The target was a bacterial DUF6596 domain-containing protein, of which the sequence used here may represent a single domain.

Target sequence: MLLTDARRAARTGPSGELVPMAEQDRSLWRAGDIAEGIDIITAALPRGEVGPYQLQAAIAALHDEAPDYASTDWPQITLLYERLLALADNPVVSLNHAVAVAMSRGPEEGLRLVDLVADRLRDDHRVAAVRAHLLEMLGDDTAARESYRTAAKQAKSLPQQRYLNARAARLD

The binder was a nanobody (VHH) of 116 residues.

Starting sequence: EVQLVESGGGLVQAGGSLRLFCAASGFTVSGALMAWLRQAPGKRREWVALILSGGSTFYADSVKDRFTISRDNAKNTVSLQMNSLKPEDTAIYFCARLEEGDRELWGQGTQVTVSS

The predicted pose of the binder on its target:
Amino acid sequence: MLLTDARRAARTGPSGELVPMAEQDRSLWRAGDIAEGIDIITAALPRGEVGPYQLQAAIAALHDEAPDYASTDWPQITLLYERLLALADNPVVSLNHAVAVAMSRGPEEGLRLVDLVADRLRDDHRVAAVRAHLLEMLGDDTAARESYRTAAKQAKSLPQQRYLNARAARLD
Amino acid sequence: EVQLVESGGGLVQAGGSLRLFCAASGFTVSGALMAWLRQAPGKRREWVALILSGGSTFYADSVKDRFTISRDNAKNTVSLQMNSLKPEDTAIYFCARLEEGDRELWGQGTQVTVSS
């Protein structure tokens, strides 16, 4: 999930630190937020530490081939992450896989996978941020708010902290 | 029943070319992640080429610029054009469909032997 995407900040207008895609309407869980989140998570993977660069490039291409976020091929992205994990067991790849599973098979399955990787990525704000988004998709606003606050405490940048706190406040 | 049947292998001199074919039945190749893998004697099976449902292609570094994966949706086939063959390309080549759970569905394979 992108927390500090300058493209979204530029699109939100004068009061627009809050991206419109944070709305609770299910249509606002648009591929745009998810694709931007996948781009940042994928881009953060160190080259050569996770597996063959070509599989990572193929995942990126599946995101780029989608003309809009709703047409992202999450089932194929999920299959590529499974292949990448088989080559190199890496908790960051496992977190990205959990997001793809959530988008292709539902947030409950994705959340179970996030929780399986959580202790391998202690204090990484991305774990709590992903958990928060999945809990919000499930309608558990209380748990989602708590997870957004946790992610904000773990985030290392002020824009990320502001975004995560704003997401938590919208669930009041 | 889902099946993949590879063909087109054989003996070729170094520097030569071969074209492998993969006939699919029980599913359409256009809706699947299709790949070529190979296994040389005493070595692990390795990924060679990948074609996405949208048509983008990806290659292992060892075959890049020499091999081309392509798809014929009308014939429901995937092919691998292999140029500038080297003795180290000698292997059994498998056409595969990537599946959930880190599995590949593949056929019996076709032998490619490159002589020096």
């Amino acid at each position: 999930m992108l927390l500090t995407d300058a493209r979204r900040a530029a699109r939100t207008g004068p009061s627009g630190e809050l991206v419109p895609m944070a709305e609770q309407d299910r249509s606002l869980w648009r591929a745009g937020d998810i694709a931007e989140g996948i781009d940042i998570i994928t881009a953060a993977l160190p080259r050569g530490e996770v597996g063959p660069y070509q599989l990572q490039a193929a995942i990126a291409a599946l995101h780029d081939e989608a003309p809009d976020y709703a047409s992202t091929d999450w089932p194929q992205i999920t299959l590529l992450y499974e292949r990448l994990l088989a080559l190199a067991d890496n908790p960051v790849v496992s977190l990205n896989h959990a997001v793809a599973v959530a988008m292709s098979r539902g947030p409950e399955e994705g959340l179970r996978l996030v929780d399986l990787v959580a202790d391998r990525l202690r204090d990484d704000h991305r774990v709590a941020a992903v958990r928060a988004h999945l809990l919000e998709m499930l309608g558990d606003d209380t748990a989602a708010r708590e997870s957004y606050r946790t992610a904000a405490k773990q985030a290392k940048s002020l824009p990320q902290q502001r975004y995560l706190n704003a997401r938590a406040a919208r669930l009041d | 029943e889902v099946q993949l049947v590879e063909s087109g292998g054989g003996l070729v001199q170094a520097g030569g070319s071969l074209r492998l074919f993969c006939a699919a039945s029980g599913f359409t190749v256009s809706g699947a992640l299709m790949a070529w893998l190979r296994q040389a004697p005493g070595k692990r099976r390795e990924w060679v080429a990948l074609i996405l449902s949208g048509g983008s292609t990806f290659y292992a570094d060892s075959v890049k610029d020499r091999f081309t994966i392509s798809r014929d949706n009308a014939k429901n086939t995937v092919s691998l054009q292999m140029n500038s063959l080297k003795p180290e390309d000698t292997a059994i080549y498998f056409c595969a469909r990537l599946e959930e759970g880190d599995r590949e569905l593949w056929g019996q394979g076709t032998q490619v032997t490159v002589s020096s």

The site on the target comprised helical residues from Gln54 to Glu65 and from Gln76 to Arg83, together with Arg105, flanked by loop residues from Pro46 to Val50 and from Ala66 to Asp73. Both chains are numbered sequentially, without an antibody numbering scheme.

All structures were computational models, and all effects on binding were predicted from them rather than measured. Each round edited the best design so far, termed the parent. The first parent was the starting design, which could not be placed reliably on the target.

## Round 1

With Ser53→Gln, Gly54→Lys and Tyr59→Ser, all in CDR2, the predicted hold of the binder on the target loosened. The edits lengthened two side chains, added a positive charge and removed an aromatic ring. Neither parent nor variant had a dependable pose, so contacts could not explain the decline. The parent was kept.

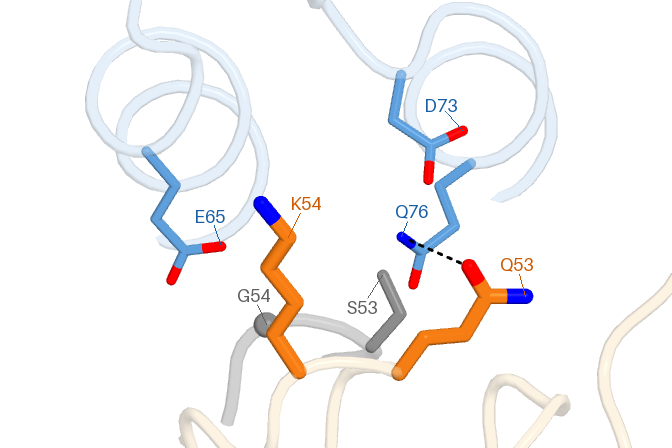
Ser53→Gln and Gly54→Lys with target Glu65, Asp73 and Gln76; in all close-ups, old side chains are gray, new ones orange and target residues blue. The close-ups each come from a single predicted structure, whose polar contacts are dashed; the text follows the consensus of the predictions, so the two can differ.

## Round 2

With Phe58→Trp in CDR2, the target was predicted to be engaged less well than by the parent. The larger ring system left the binding mode unresolved, and no particular contact could be held responsible. Phe58 was retained.

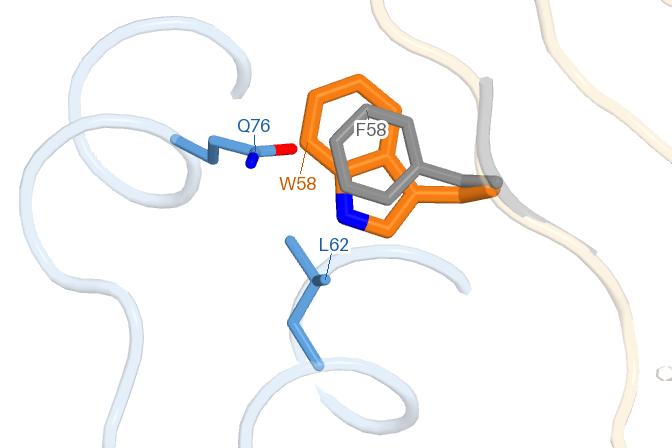
Phe58→Trp with target Leu62 and Gln76, the old binder laid onto the new pose.

## Round 3

Gly31→Ser in CDR1, with Gly54→Tyr and Ser56→Asn in CDR2, greatly enhanced predicted affinity. A defined pose emerged, in which binder Tyr54 packed against target Leu62 and Glu65 and hydrogen-bonded to the backbone of target Ser71. Binder Ser31 only grazed target Gln76, and binder Asn56 lightly touched target Ala61 and Glu65.

Tyrosine offers both a broad ring and a hydroxyl, which plausibly suited this partly nonpolar, partly polar surface, although the round did not separate the three edits. All were carried forward.

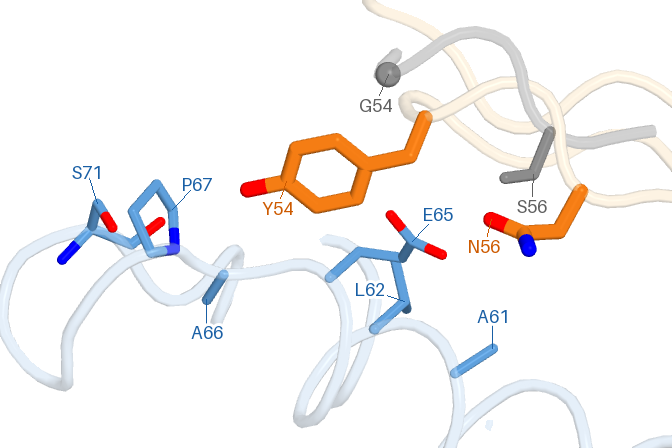
Gly54→Tyr and Ser56→Asn with target Ala61, Leu62, Glu65 and Ser71.

## Round 4

For Leu52→Ile and Ser53→Arg in CDR2, with Asp102→Gly in CDR3, predicted affinity improved over the parent. Binder Ile52 kept the leucine's contact with target Leu62 but packed on target Ala61 instead of Ala58. Binder Ser53 had hydrogen-bonded to target Asp73 and Gln76; the arginine packed against Asp73, formed a salt bridge with it and preserved a backbone hydrogen bond to Gln76. Binder Gly102 gave up the aspartate's salt bridge to target Arg83 and barely reached target Glu82, Arg83 and Ala86.

Elsewhere, binder Asn56 gained a hydrogen bond to target Glu65, and binder Leu98 gained packing on target Leu80 and Arg83. Binder Leu50 lost target Val50, and binder Tyr54 lost its bond to target Ser71. The new charge pair and packing may have outweighed these losses, but no edit could be credited alone. This variant became the parent.

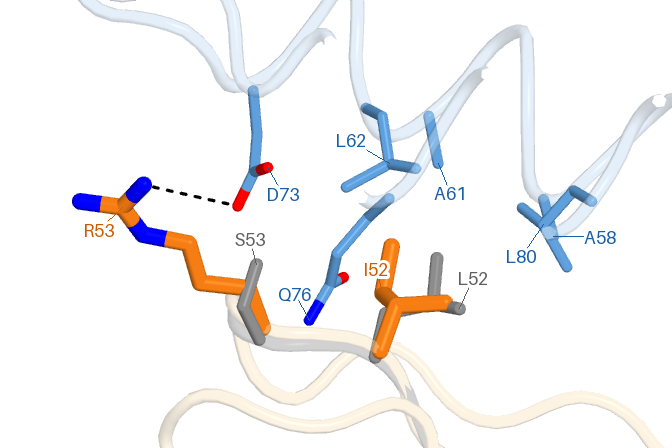
Leu52→Ile and Ser53→Arg with target Ala58, Ala61, Leu62, Asp73 and Gln76.

## Round 5

With Phe58→Gly, the modelled hold on the target weakened. The binder's phenylalanine had lain on target Ala57 and Ala58, whereas glycine made no stable contact. Binder Asn56 also lost its bond to target Glu65, and binder Leu98 its packing on target Leu79 and Leu80. Alanines leave a shallow, nonpolar helix face that a ring can cover, and removing that cover probably unsettled the wider interface. The edit was discarded.

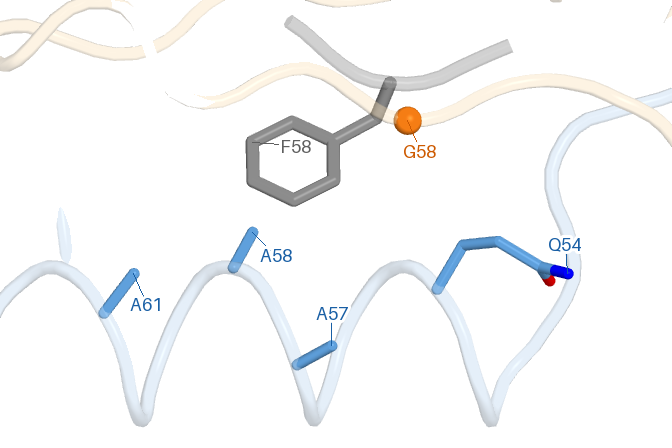
Phe58→Gly with target Gln54, Ala57, Ala58 and Ala61.

## Round 6

With Leu33→Glu in CDR1, Tyr54→Phe and Gly102→Tyr in place, predicted engagement was far worse than for the parent. No reliable pose remained. Binder Leu33 had packed on target Gln76, Leu79 and Leu80, where a carboxylate would probably be costly to bury. However, the loss of the hydroxyl at binder position 54 or the added bulk at 102 could also have contributed. The parent was unchanged.

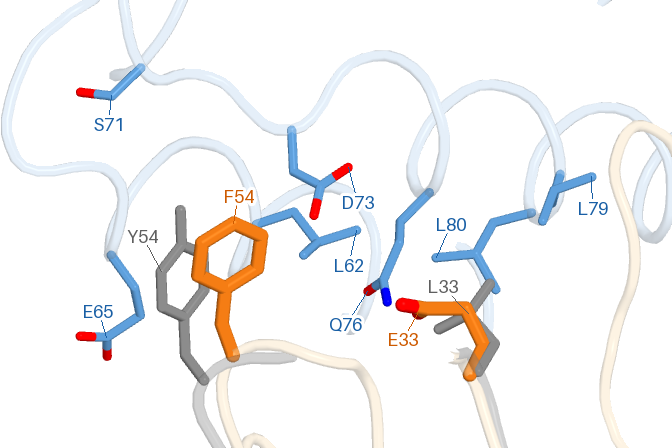
Tyr54→Phe and Leu33→Glu with target Leu62, Glu65, Gln76, Leu79 and Leu80, the variant laid onto the parent's pose.

## Round 7

The Tyr54→Lys substitution sharply reduced predicted affinity. Lysine still packed on target Glu65 but lost the tyrosine's contact with target Leu62, and it formed no salt bridge despite the neighbouring acid. Binder Arg53 shifted its packing from target Asp73 to Gln76, while binder Ile52 lost target Ala61 and binder Trp47 lost target Val50.

This single edit suggested that covering target Leu62 with a ring mattered more than placing an opposite charge beside Glu65. Tyr54 was retained.

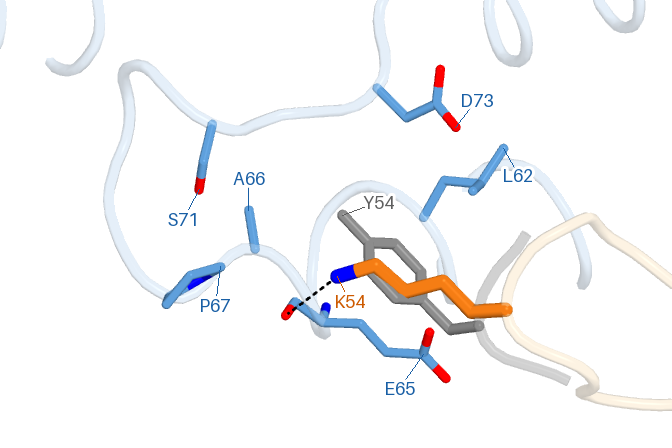
Tyr54→Lys with target Leu62, Glu65, Ser71 and Asp73.

## Round 8

For Leu33→Asn, Phe58→Ile and, in CDR3, Leu98→Ile, computed affinity fell far below that of the parent. The variant could not be positioned with confidence. The edits disturbed three packing sites at once: binder Leu33 on target Gln76, Leu79 and Leu80; binder Phe58 on target Ala57 and Ala58; and binder Leu98 on target Leu79, Leu80 and Arg83. The shorter, polar asparagine was a plausible liability, but the effects were inseparable. None was adopted.

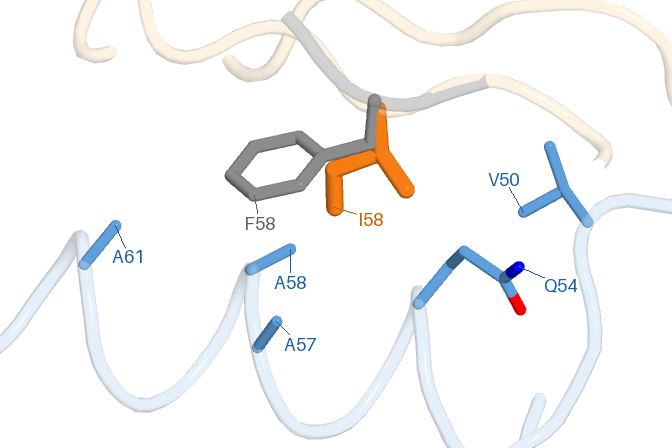
Phe58→Ile with target Val50, Gln54, Ala57 and Ala58, the variant laid onto the parent's pose.

## Round 9

With Ala32→Glu in CDR1, the predicted hold was essentially unchanged. Both residues merely brushed target Gln76, suggesting a peripheral position with room for a charge. Binder Glu99 and Gly102 gained backbone hydrogen bonds to target Arg83 and Glu82, respectively. Binder Trp47 exchanged target Val50 and Arg83 for Gln54, and binder Ala60 lost target Glu49. With no clear net benefit, the parent was kept.

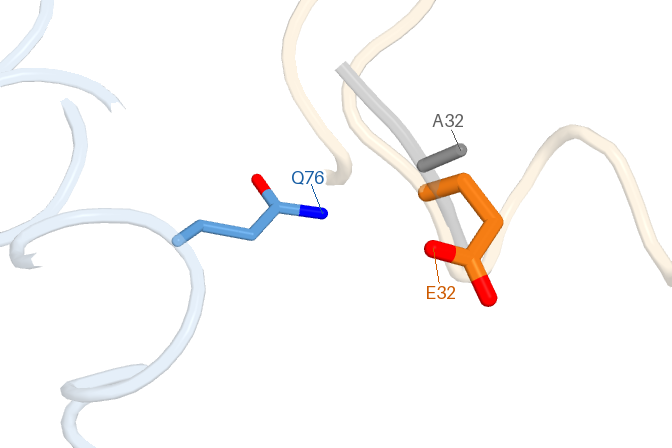
Ala32→Glu with target Gln76.

## Round 10

With Leu33→Gln in place, the target was engaged less well in the model than by the parent. Glutamine still packed on target Gln76 but no longer on Leu79 or Leu80, and binder Arg53 lost its backbone hydrogen bond to target Gln76. An amide is a poor partner for two leucines, so this isolated edit pointed to a need for nonpolar packing at binder position 33, consistent with rounds 6 and 8. Leu33 stayed.

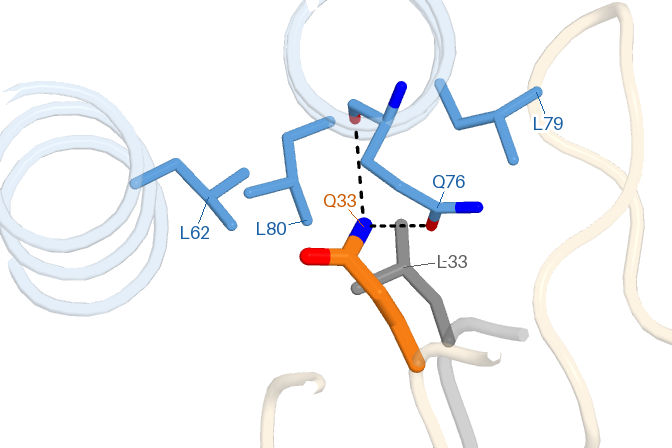
Leu33→Gln with target Leu62, Gln76, Leu79 and Leu80.

## Round 11

Ile52→Phe, Tyr54→Gly and Phe58→Asn together reduced predicted affinity by a large margin. The pose became indeterminate. In the parent, these three binder residues had covered target Ala57, Ala58, Ala61, Leu62 and Glu65 along one helix. Removing both existing rings probably stripped away much of that cover, in line with rounds 5 and 7, while the effect of the bulkier residue at 52 remained unknown. The variant was dropped.

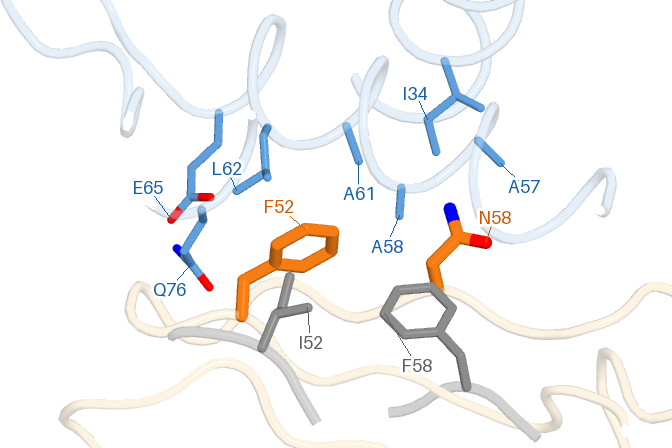
Ile52→Phe and Phe58→Asn with target Ala57, Ala58, Ala61, Leu62 and Glu65.

## Round 12

For Leu33→Pro, with Glu100→Trp and Gly101→Thr in CDR3, predicted affinity was greatly diminished. No trustworthy pose was obtained. Binder Glu100 had packed on target Leu79 and formed a salt bridge with target Arg105, which tryptophan could not reproduce. Binder Gly101 had made a backbone hydrogen bond to target Glu82, which a β-branched residue might have hindered, and proline lacked the reach of Leu33. Any of these could have contributed, and the parent stood.

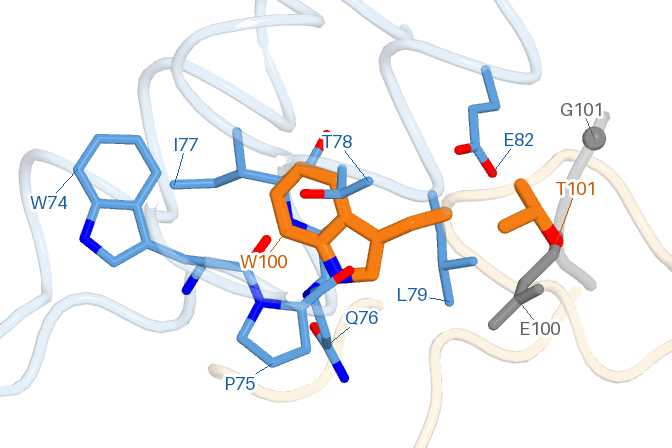
Glu100→Trp and Gly101→Thr with target Thr78, Leu79 and Glu82, the variant laid onto the parent's pose.

## Round 13

With Leu33→Thr, Arg53→Leu and Leu98→Glu, the computed hold loosened markedly. The binding mode was again uncertain. The edits removed the binder's charge partner for target Asp73 and put polar or charged groups at both positions that had packed on target Leu79 and Leu80. Any attraction between binder Glu98 and target Arg83 was apparently insufficient to compensate. The edits were not carried forward.

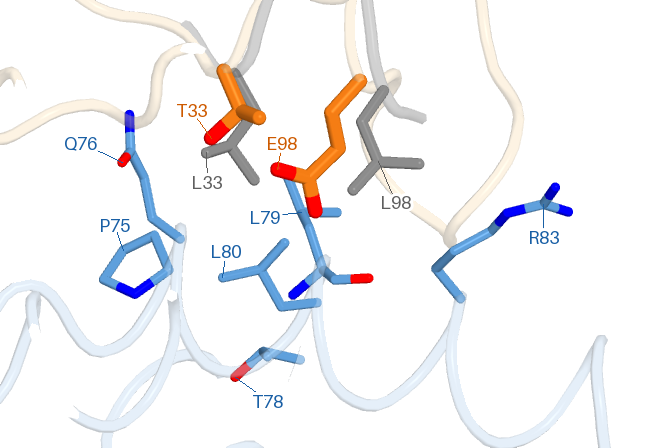
Leu98→Glu and Leu33→Thr with target Gln76, Leu79, Leu80 and Arg83, the variant laid onto the parent's pose.

## Round 14

With Leu33→Val, Ile52→Gln and Gly101→Ala in place, predicted engagement was much poorer than for the parent. The model gave no dependable placement. Valine was nonpolar but perhaps too short to reach target Leu79 and Leu80, glutamine brought an amide to target Ala61 and Leu62, and alanine may have restricted the backbone that bonded to target Glu82. These possibilities could not be distinguished, and the parent was retained.

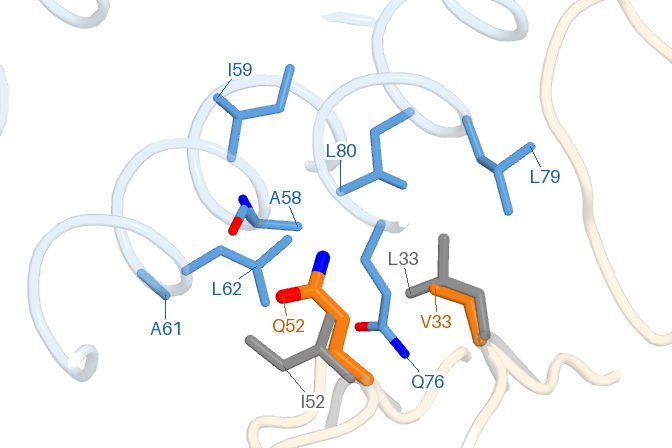
Ile52→Gln and Leu33→Val with target Ala61, Leu62, Gln76, Leu79 and Leu80, the variant laid onto the parent's pose.

## Round 15

The Leu98→Pro substitution enhanced predicted affinity. Leucine had packed on target Leu79, Leu80 and Arg83, whereas proline only skimmed Leu79. Binder Asp61 gained a hydrogen bond to target Gln54, and binder Gly102 a backbone hydrogen bond to target Glu82. Against this, binder Asn56 lost its bond to target Glu65, binder Glu104 lost a salt bridge to target Arg83, and binder Arg44 came close to that like-charged residue.

These contacts did not readily explain the gain. Proline may have constrained CDR3 in a favorable shape, but this was conjecture. The edit was carried forward.

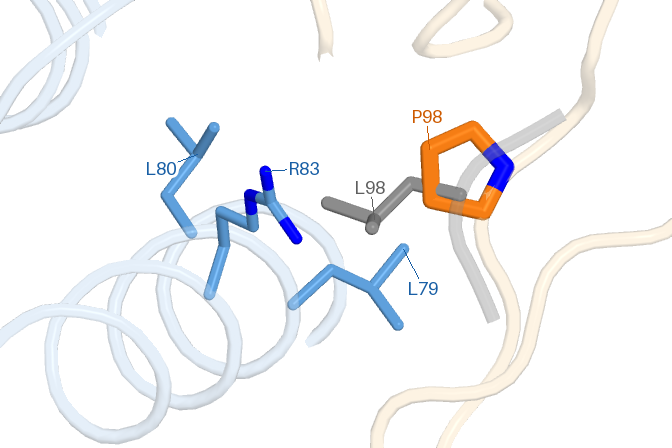
Leu98→Pro with target Leu79, Leu80 and Arg83.

## Final design

The round 15 variant was the best overall, with a confidently modelled interface and far better predicted binding than the starting design. It carried Gly31→Ser, Leu52→Ile, Ser53→Arg, Gly54→Tyr, Ser56→Asn, Leu98→Pro and Asp102→Gly.

Final sequence: EVQLVESGGGLVQAGGSLRLFCAASGFTVSSALMAWLRQAPGKRREWVALIIRYGNTFYADSVKDRFTISRDNAKNTVSLQMNSLKPEDTAIYFCARPEEGGRELWGQGTQVTVSS

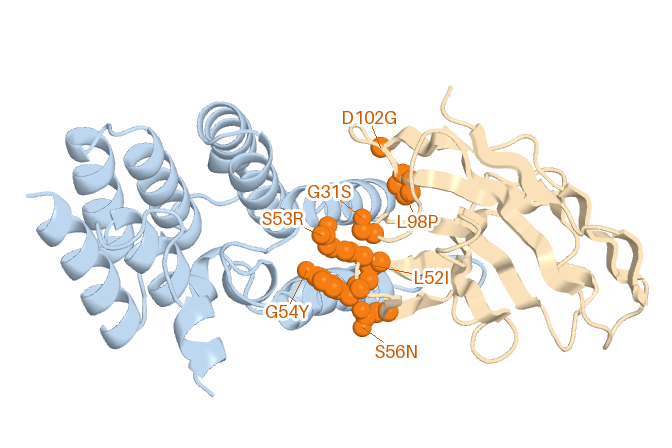
The whole final complex, with the target in pale blue, the binder in pale orange and side chains differing from the start as orange spheres.

## What the target favored

The predictions favored nonpolar cover of two helical patches. Single edits supported a leucine at binder position 33 against target Leu79 and Leu80, a tyrosine at 54 across target Leu62 and Glu65, and a phenylalanine at 58 on target Ala57 and Ala58. Binder Ile52 completed this cover at target Ala61 and Leu62, although it was never tested alone.

Around this core, the models paired binder Arg53 with target Asp73 and binder Glu100 with target Arg105, while binder Gly101 and Gly102 made backbone hydrogen bonds to target Glu82. None of these was isolated by a single edit. The framework also took part, with binder Trp47 packing on target Val50, Leu55 and Arg83, and binder Arg44 forming a salt bridge with target Glu49. Proline was preferred to leucine at binder position 98 despite touching less of the target, and position 32 tolerated a charge.

The predictions argued against polar side chains at binder position 33, against removing the ring at 54 or 58, and against trading nonpolar packing for a charge merely because an opposite charge lay nearby.